Mutations in a minibinder against a SnoaL-like protein

The target is a SnoaL-like domain-containing protein from Sphingomonadaceae. Its site is largely helical, with nonpolar side chains bordered by charged residues and loops.

Target sequence: MTDSRQIAGAFFDKLCSGDFMGGFESLAEDATWTIIGDTPLSKHFTRDRLLTEMIPMLSTFREPARMAVSEIIAEGDRAVVIASVEGVGPYGPYRQNPYCFILRTRDGRISEIVEYLDTVAVETALVGRKLVDAR

Starting binder, 69 residues: SIEEAIELARRNRLGYRIRRVEVDGKRLRVIFAYKYDKNGNPFIVGVFIFPEDSPDEPIYRFLSPRFLR

This is the structural model for those sequences.
């Protein structure tokens, strides 16, 4: 049985190389990917929706998203991956440093991912909204 | 069409991959166009999505001009 550290590491190696399609396809068939918050991207993605929604959004980046992993913490079938990403989104520079992913594994594949990120970066660089002072 | 999407990728010296998916009970065919960066890492620069039952016109189409030669 492959432990969750190795499974998480292999998956994020694909993402860090830029192979998001290969990474998403390696998930369990019934896997879910959740982005936290209340942005237009903050929802539950099935594996197929990652291909039809997330990949298209990533392809609109003006400079490709480049991810790096700094730490993997694993216990049992759970892993936490601490990472960073940088690129130029459709509406401006996009940066997450750091952010994290909490994963659950099942039968050698990732079955659940929750992505914890800075929603301000999402709203501005990826969605195209502006923050204004309440005054 | 699917053939036009493939020809567009080839004309721009892009790789492409085709995948079949199902979203909301609808079967789709997705064409991913990609290029390699200077370090040899792939990145997606275009996506075309066609209904499997009616592949003449895409329901989604994007090809990034910034990553083309």
């Amino acid at each position: 049985m492959t432990d969750s550290r190795q499974i998480a590491g292999a998956f994020f190696d694909k993402l860090c190389s830029g192979d998001f399609m290969g990474g998403f396809e390696s998930l369990a068939e019934d896997a879910t990917w959740t982005i936290i918050g209340d942005t237009p991207l903050s929802k539950h993605f099935t594996r197929d929706r990652l291909l039809t929604e997330m990949i298209p959004m990533l392809s609109t980046f003006r400079e490709p998203a480049r991810m790096a992993v700094s730490e993997i913490i694993a216990e049992g079938d759970r892993a936490v991956v601490i990472a960073s990403v940088e690129g130029v989104g459709p509406y401006g520079p996009y940066r997450q440093n750091p952010y994290c992913f909490i994963l659950r594994t099942r039968d050698g594949r990732i079955s659940e991912i929750v992505e914890y990120l800075d929603t301000v970066a999402v709203e501005t660089a990826l969605v195209g909204r502006k923050l204004v002072d309440a005054r | 069409s699917i053939e036009e999407a493939i020809e567009l990728a080839r004309r721009n010296r892009l790789g492409y991959r085709i995948r079949r998916v199902e979203v909301d009970g609808k079967r789709l065919r997705v064409i991913f166009a990609y290029k390699y960066d200077k370090n040899g890492n792939p990145f997606i620069v275009g996506v075309f999505i066609f209904p499997e039952d009616s592949p003449d016109e895409p329901i989604y189409r994007f090809l990034s001009p910034r990553f083309l030669r």

Structures and binding effects here are inferred by computation, not observed. The binder lays four strands across the site, covering target Met21, Leu51, Ile55 and Pro56 and forming salt bridges to target Glu25, Arg49 and Arg66. Each step mutates the working design, the best binder so far, and is compared with it.

Step 1. N41R with P42V performs about the same in silico and is not retained. On strand 3, binder Arg41 adds hydrogen bonds to the target backbone at Cys16 and Ala65. Val42 trades proline's contact with target Asp19 for packing on Gly18 and a backbone hydrogen bond with Ser17. Repulsion between the new arginine and target Arg66 may offset these gains.

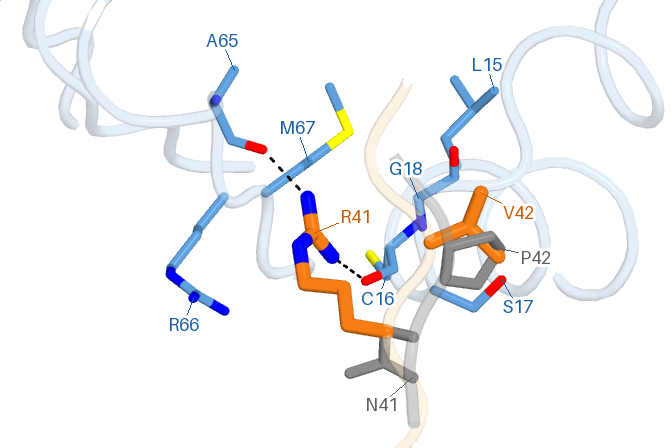
N41R and P42V near target Cys16, Ser17, Gly18 and Arg66, with old side chains gray, new ones orange and target residues blue. These views use one predicted model apiece and draw its polar contacts as dashes; some don't hold up in repeat predictions, and the text doesn't count them.

Step 2. P42L with I49F is computed to be strongly unfavorable and is dropped. In the working design, these strand 3 residues rest on target Asp19 and Thr52, respectively. Both replacements are bulkier, but the variant cannot be placed reliably, so crowding is only a guess.

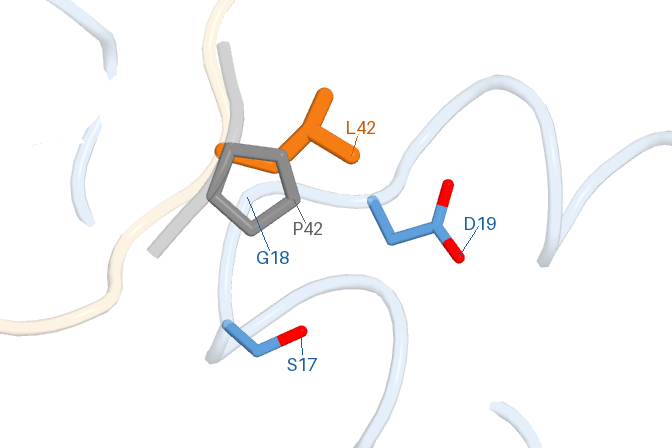
P42L beside target Ser17, Gly18 and Asp19.

Step 3. V47I with Y60M underperforms in silico and is set aside. Binder Val47 on strand 3 normally covers target Ile55 and Pro56, while Tyr60 on strand 4 also lies against Pro56. The variant's binding geometry is uncertain; the extra carbon or the lost ring could disturb this nonpolar fit.

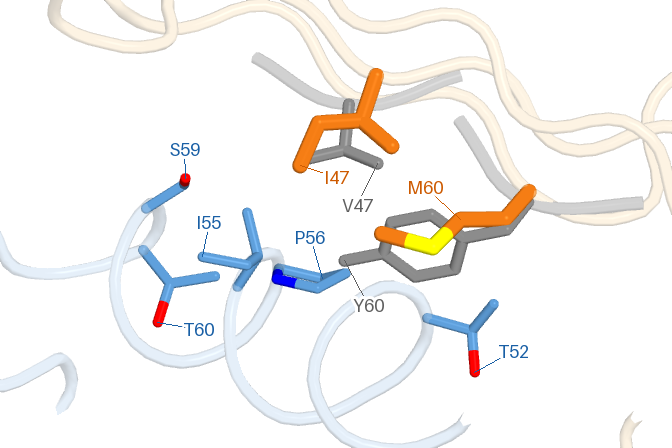
V47I and Y60M near target Ile55 and Pro56.

Step 4. R19M with G46V is much less likely to bind, by the model, and is discarded. Methionine cannot reproduce the salt bridge from binder Arg19 on strand 1 to target Glu25. Valine adds bulk on strand 3 where glycine only grazes target Ser59. No reliable complex emerges, and either mutation could be responsible.

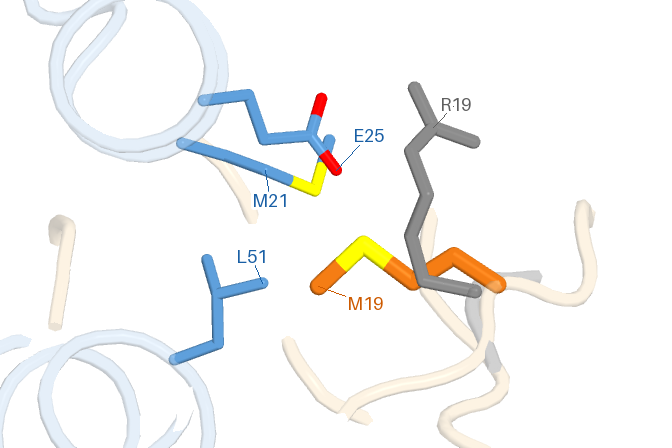
R19M near target Met21, Glu25 and Leu51, overlaid on the earlier design's pose.

Step 5. F32Y with F67L is computed to be unfavorable and is not kept. Binder Tyr32 on strand 2 preserves phenylalanine's packing on target Met21, Leu51 and Ile55 and adds a hydrogen bond to the Leu51 backbone. Burying a hydroxyl there may cost more than that bond returns. Binder loop position 67 makes no persistent contact either way, though it could affect the fold.

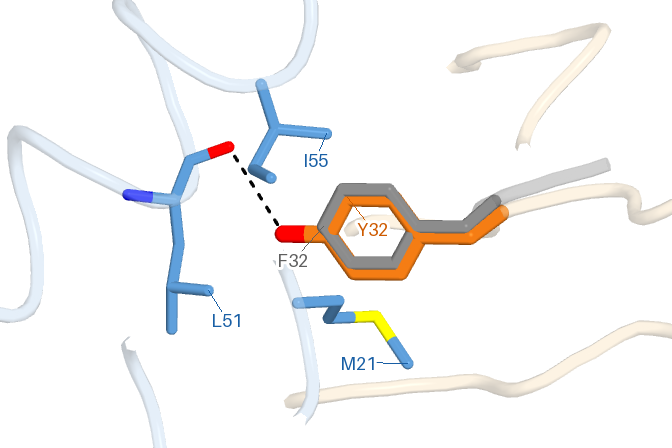
F32Y among target Met21, Leu51 and Ile55.

Step 6. D24P with L28Q underperforms by a wide margin in silico and is dropped. Proline removes the charge that pairs binder loop residue Asp24 with target Arg49 and restricts the backbone. Glutamine makes strand 2 more polar where Leu28 just reaches target Thr52. With no dependable complex predicted, these explanations remain tentative.

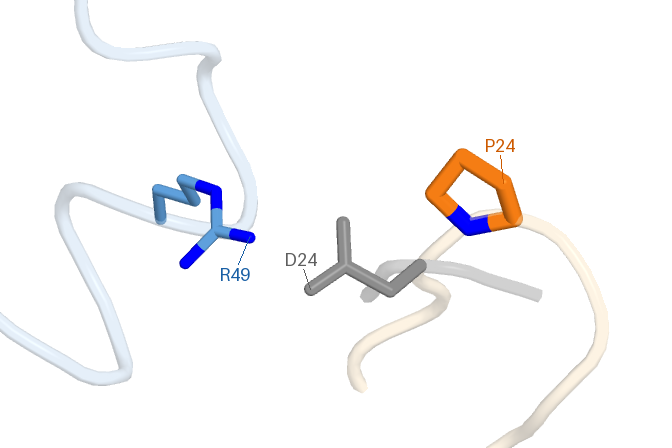
D24P beside target Arg49, overlaid on the earlier design's pose.

Step 7. E22D with D37E is computed to be roughly neutral, leaving the working design unchanged. Binder position 22 on strand 1 still bonds to target Asp48 through its backbone, and Glu37 on strand 2 keeps the salt bridge to target Arg66. Both contacts appear to tolerate a change in side-chain length.

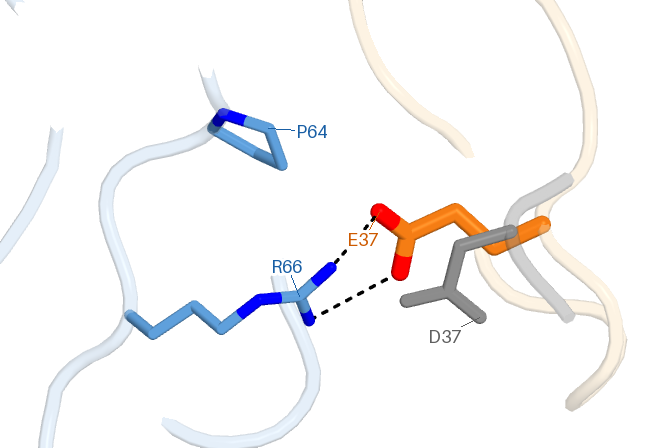
D37E near target Pro64 and Arg66.

Step 8. R13G with R66L outperforms the working design in silico and replaces it. Binder loop position 13 has no lasting target contact before or after. In another loop, binder Arg66 brushes target Arg62, whereas Leu66 lightly touches Phe61, Arg62 and Pro64. Relief of like-charge repulsion is plausible, but such faint contacts do not settle which mutation helps.

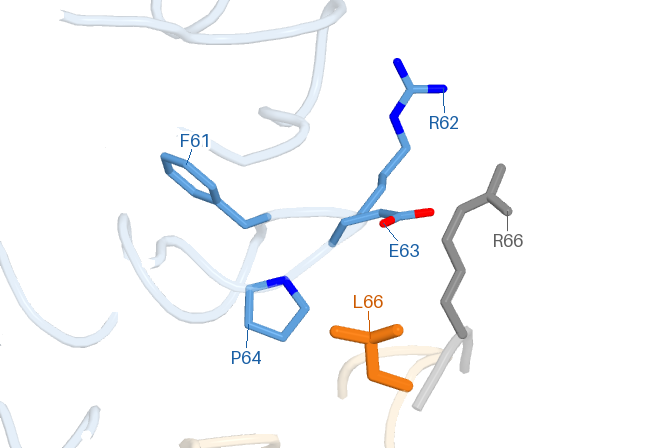
R66L beside target Phe61, Arg62 and Pro64.

Step 9. F32L with P42Q is much more likely to bind, by the model, and becomes the working design. The smaller binder Leu32 retains only Met21 of phenylalanine's target partners. Gln42 keeps the contact with target Asp19, adds Gly18, and hydrogen-bonds through its backbone to target Ser17 and Arg66. Binder Arg17 also gains a salt bridge to target Asp19.

Replacing proline frees a backbone NH, which may help. However, Val42 also bonds to target Ser17 in step 1 without a net gain, and Leu42 is part of the loss in step 2. Closer seating around the smaller Leu32 may matter too.

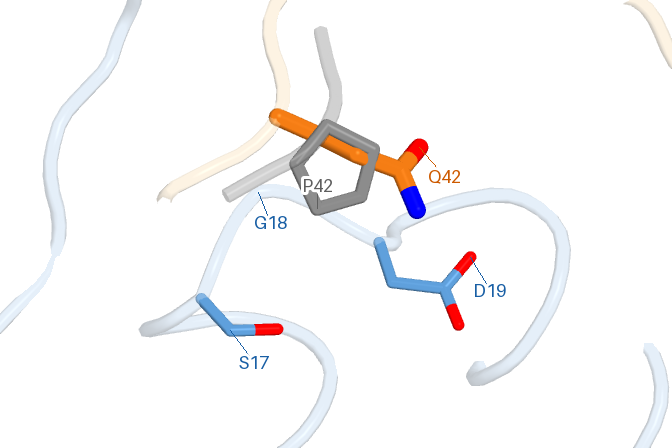
P42Q beside target Ser17, Gly18 and Asp19.

Step 10. N41F with S54N is about as likely to bind, by the model, and is not adopted. Binder Phe41 extends asparagine's contact with target Ser17 to Gly18, Pro64 and Arg66, but binder Gln42 loses its bond to that arginine. These effects may cancel. Binder loop position 54 forms no regular contact.

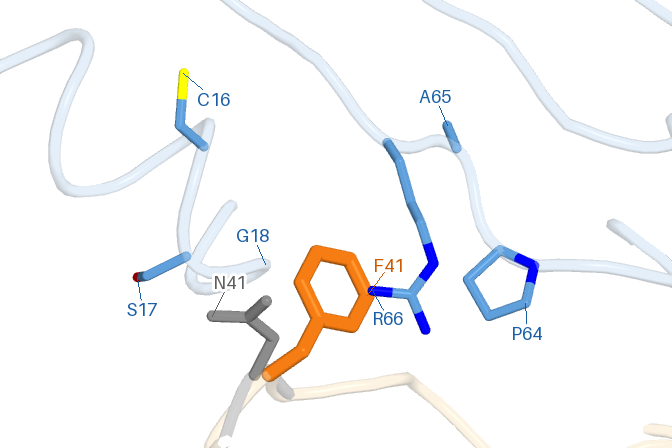
N41F near target Ser17, Gly18, Pro64 and Arg66.

Step 11. R17M with Y60L is computed to be highly unfavorable and is discarded. On strand 1, binder Met17 still packs on target Met21 but cannot form the salt bridge to Asp19. Leu60 still meets target Pro56, without a ring. The working design's salt bridge from binder Arg69 to target Glu63 also disappears, suggesting a wider shift.

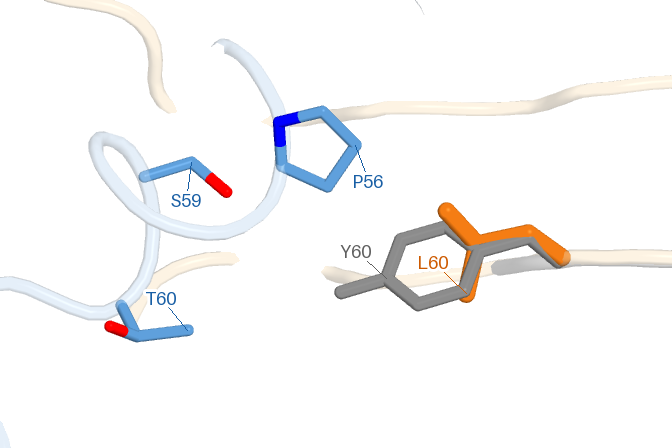
Y60L near target Pro56, Ser59 and Thr60.

Step 12. E22N with R69Q underperforms in silico and is not retained. Binder Asn22 preserves the backbone bond to target Asp48, while the terminal Gln69 loses the salt bridge to target Glu63. Packing on target Ile55, Pro56 and Thr60 also thins. The lost charge pair is a plausible cause, though it is not tested alone.

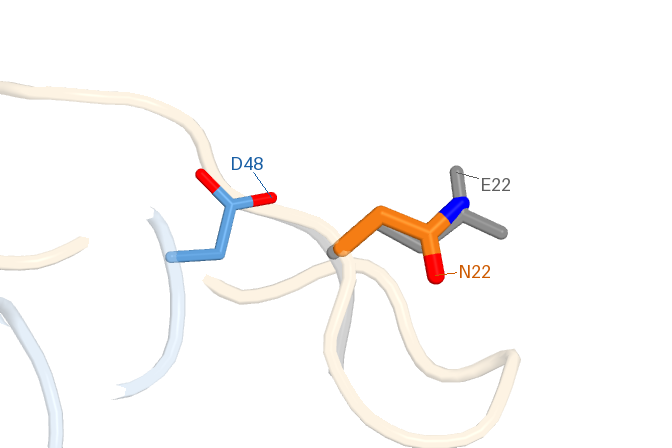
E22N beside target Asp48.

Step 13. R61V with F62Y is far less likely to bind, by the model, and is dropped. On strand 4, binder Tyr62 gains a hydrogen bond to the target Ser59 backbone but loses phenylalanine's contact with Thr60. Binder Ile44 and Val47 lose packing on target Ile55 and Pro56, respectively. Position 61 has no stable target contact, so any effect there is probably indirect.

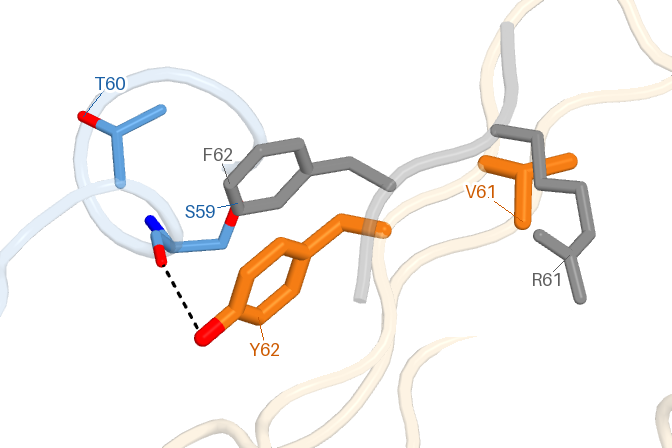
F62Y and R61V near target Ser59 and Thr60.

Step 14. N41F with F62Y makes little difference in silico, and the working design stands. Binder Phe41 repeats the exchange seen in step 10, while Tyr62 now packs on both target Ser59 and Thr60. Tyrosine therefore seems tolerable, pointing to R61V, alone or in combination, as the likelier problem in step 13.

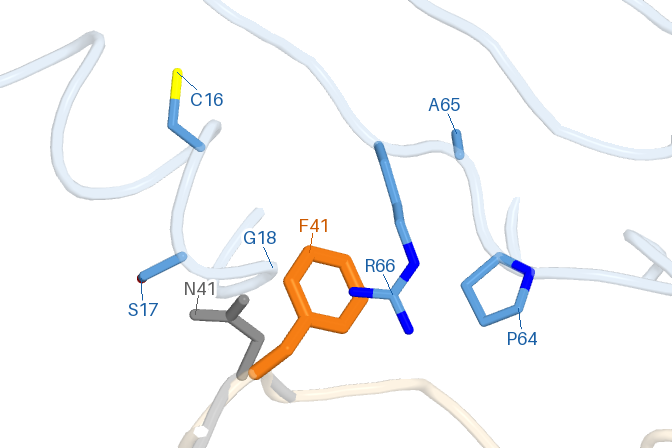
N41F near target Ser17, Gly18, Pro64 and Arg66.

Step 15. R17A with I49L underperforms severely in silico and is set aside. Binder Ala17 loses the salt bridge to target Asp19 and scarcely reaches Met21, while Leu49 still packs on target Thr52. The bridge to target Glu63 is lost again. Together with step 11, this suggests that binder Arg17 matters, although neither step isolates it.

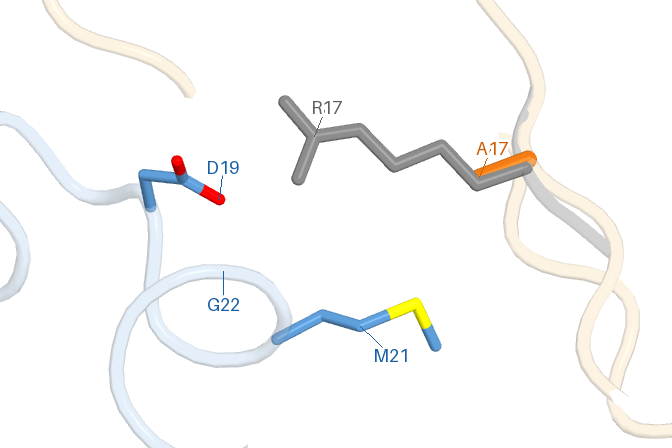
R17A near target Asp19, Met21 and Gly22.

Step 16. F43R with L66D is computed to be unfavorable and is not kept. Binder Arg43 on strand 3 still touches target Pro64, but Asp66 gives up the packing that leucine now makes on target Arg62 and Pro64. The Glu63 bridge also goes. Charged replacements probably suit the nonpolar proline ring poorly.

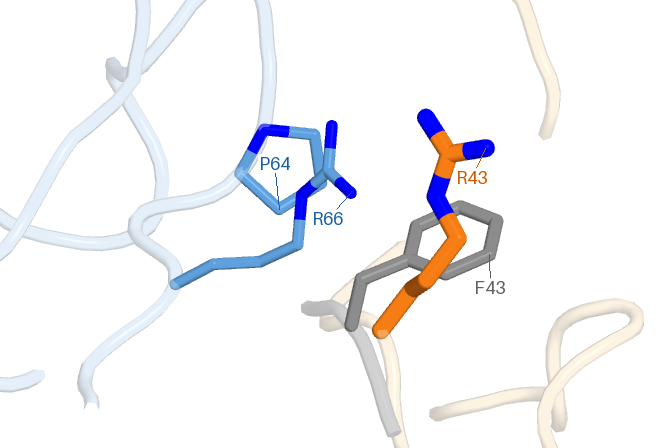
F43R near target Pro64 and Arg66.

Step 17. R19E with V47A is much less likely to bind, by the model, and is discarded. Binder Glu19 would face the like charge of target Glu25, and Ala47 would cover less of target Ile55 and Pro56. The variant has no trustworthy placement, so both explanations rest on the working design's contacts.

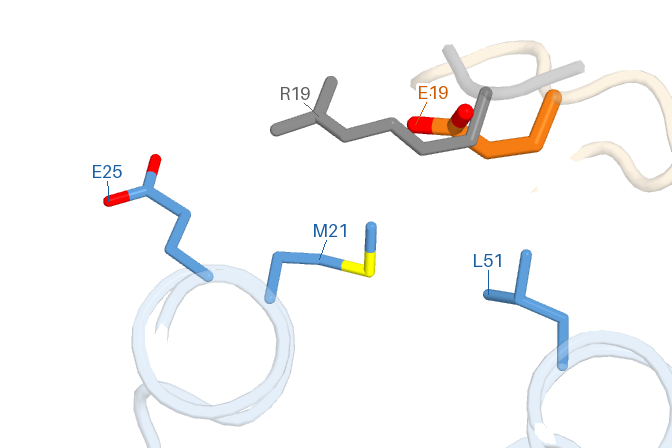
R19E near target Met21, Glu25 and Leu51.

The best design carries R13G and R66L from step 8 and F32L and P42Q from step 9. It far outperforms the starting binder in silico, and its interface is predicted with confidence.

Final binder: SIEEAIELARRNGLGYRIRRVEVDGKRLRVILAYKYDKNGNQFIVGVFIFPEDSPDEPIYRFLSPLFLR

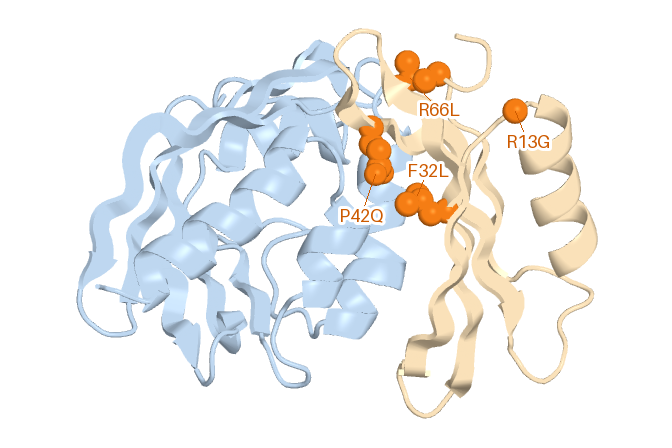
The final complex, with the target pale blue, the binder pale orange and side chains that differ from the start as orange spheres.

The predictions favor a nonpolar center with complementary charges around it, although paired mutations leave individual contributions uncertain. Binder Leu32 covers target Met21, while Ile44, Val47, Ile49, Tyr60 and Phe62 cover the helical stretch from target Thr52 to Thr60. Nonpolar Phe43 and Leu66 suit target Pro64. Binder arginines at 17, 19 and 69 meet target Asp19, Glu25 and Glu63, and acids at 24 and 37 meet target Arg49 and Arg66. Binder positions 22 and 42 supply backbone hydrogen bonds, with glutamine at 42 favored alongside Leu32.

The modelled results argue against removing those salt bridges, resizing Val47, replacing the Tyr60 ring, or introducing a hydroxyl at binder position 32 or charges against target Pro64. Added contacts at binder position 41 bring no predicted gain.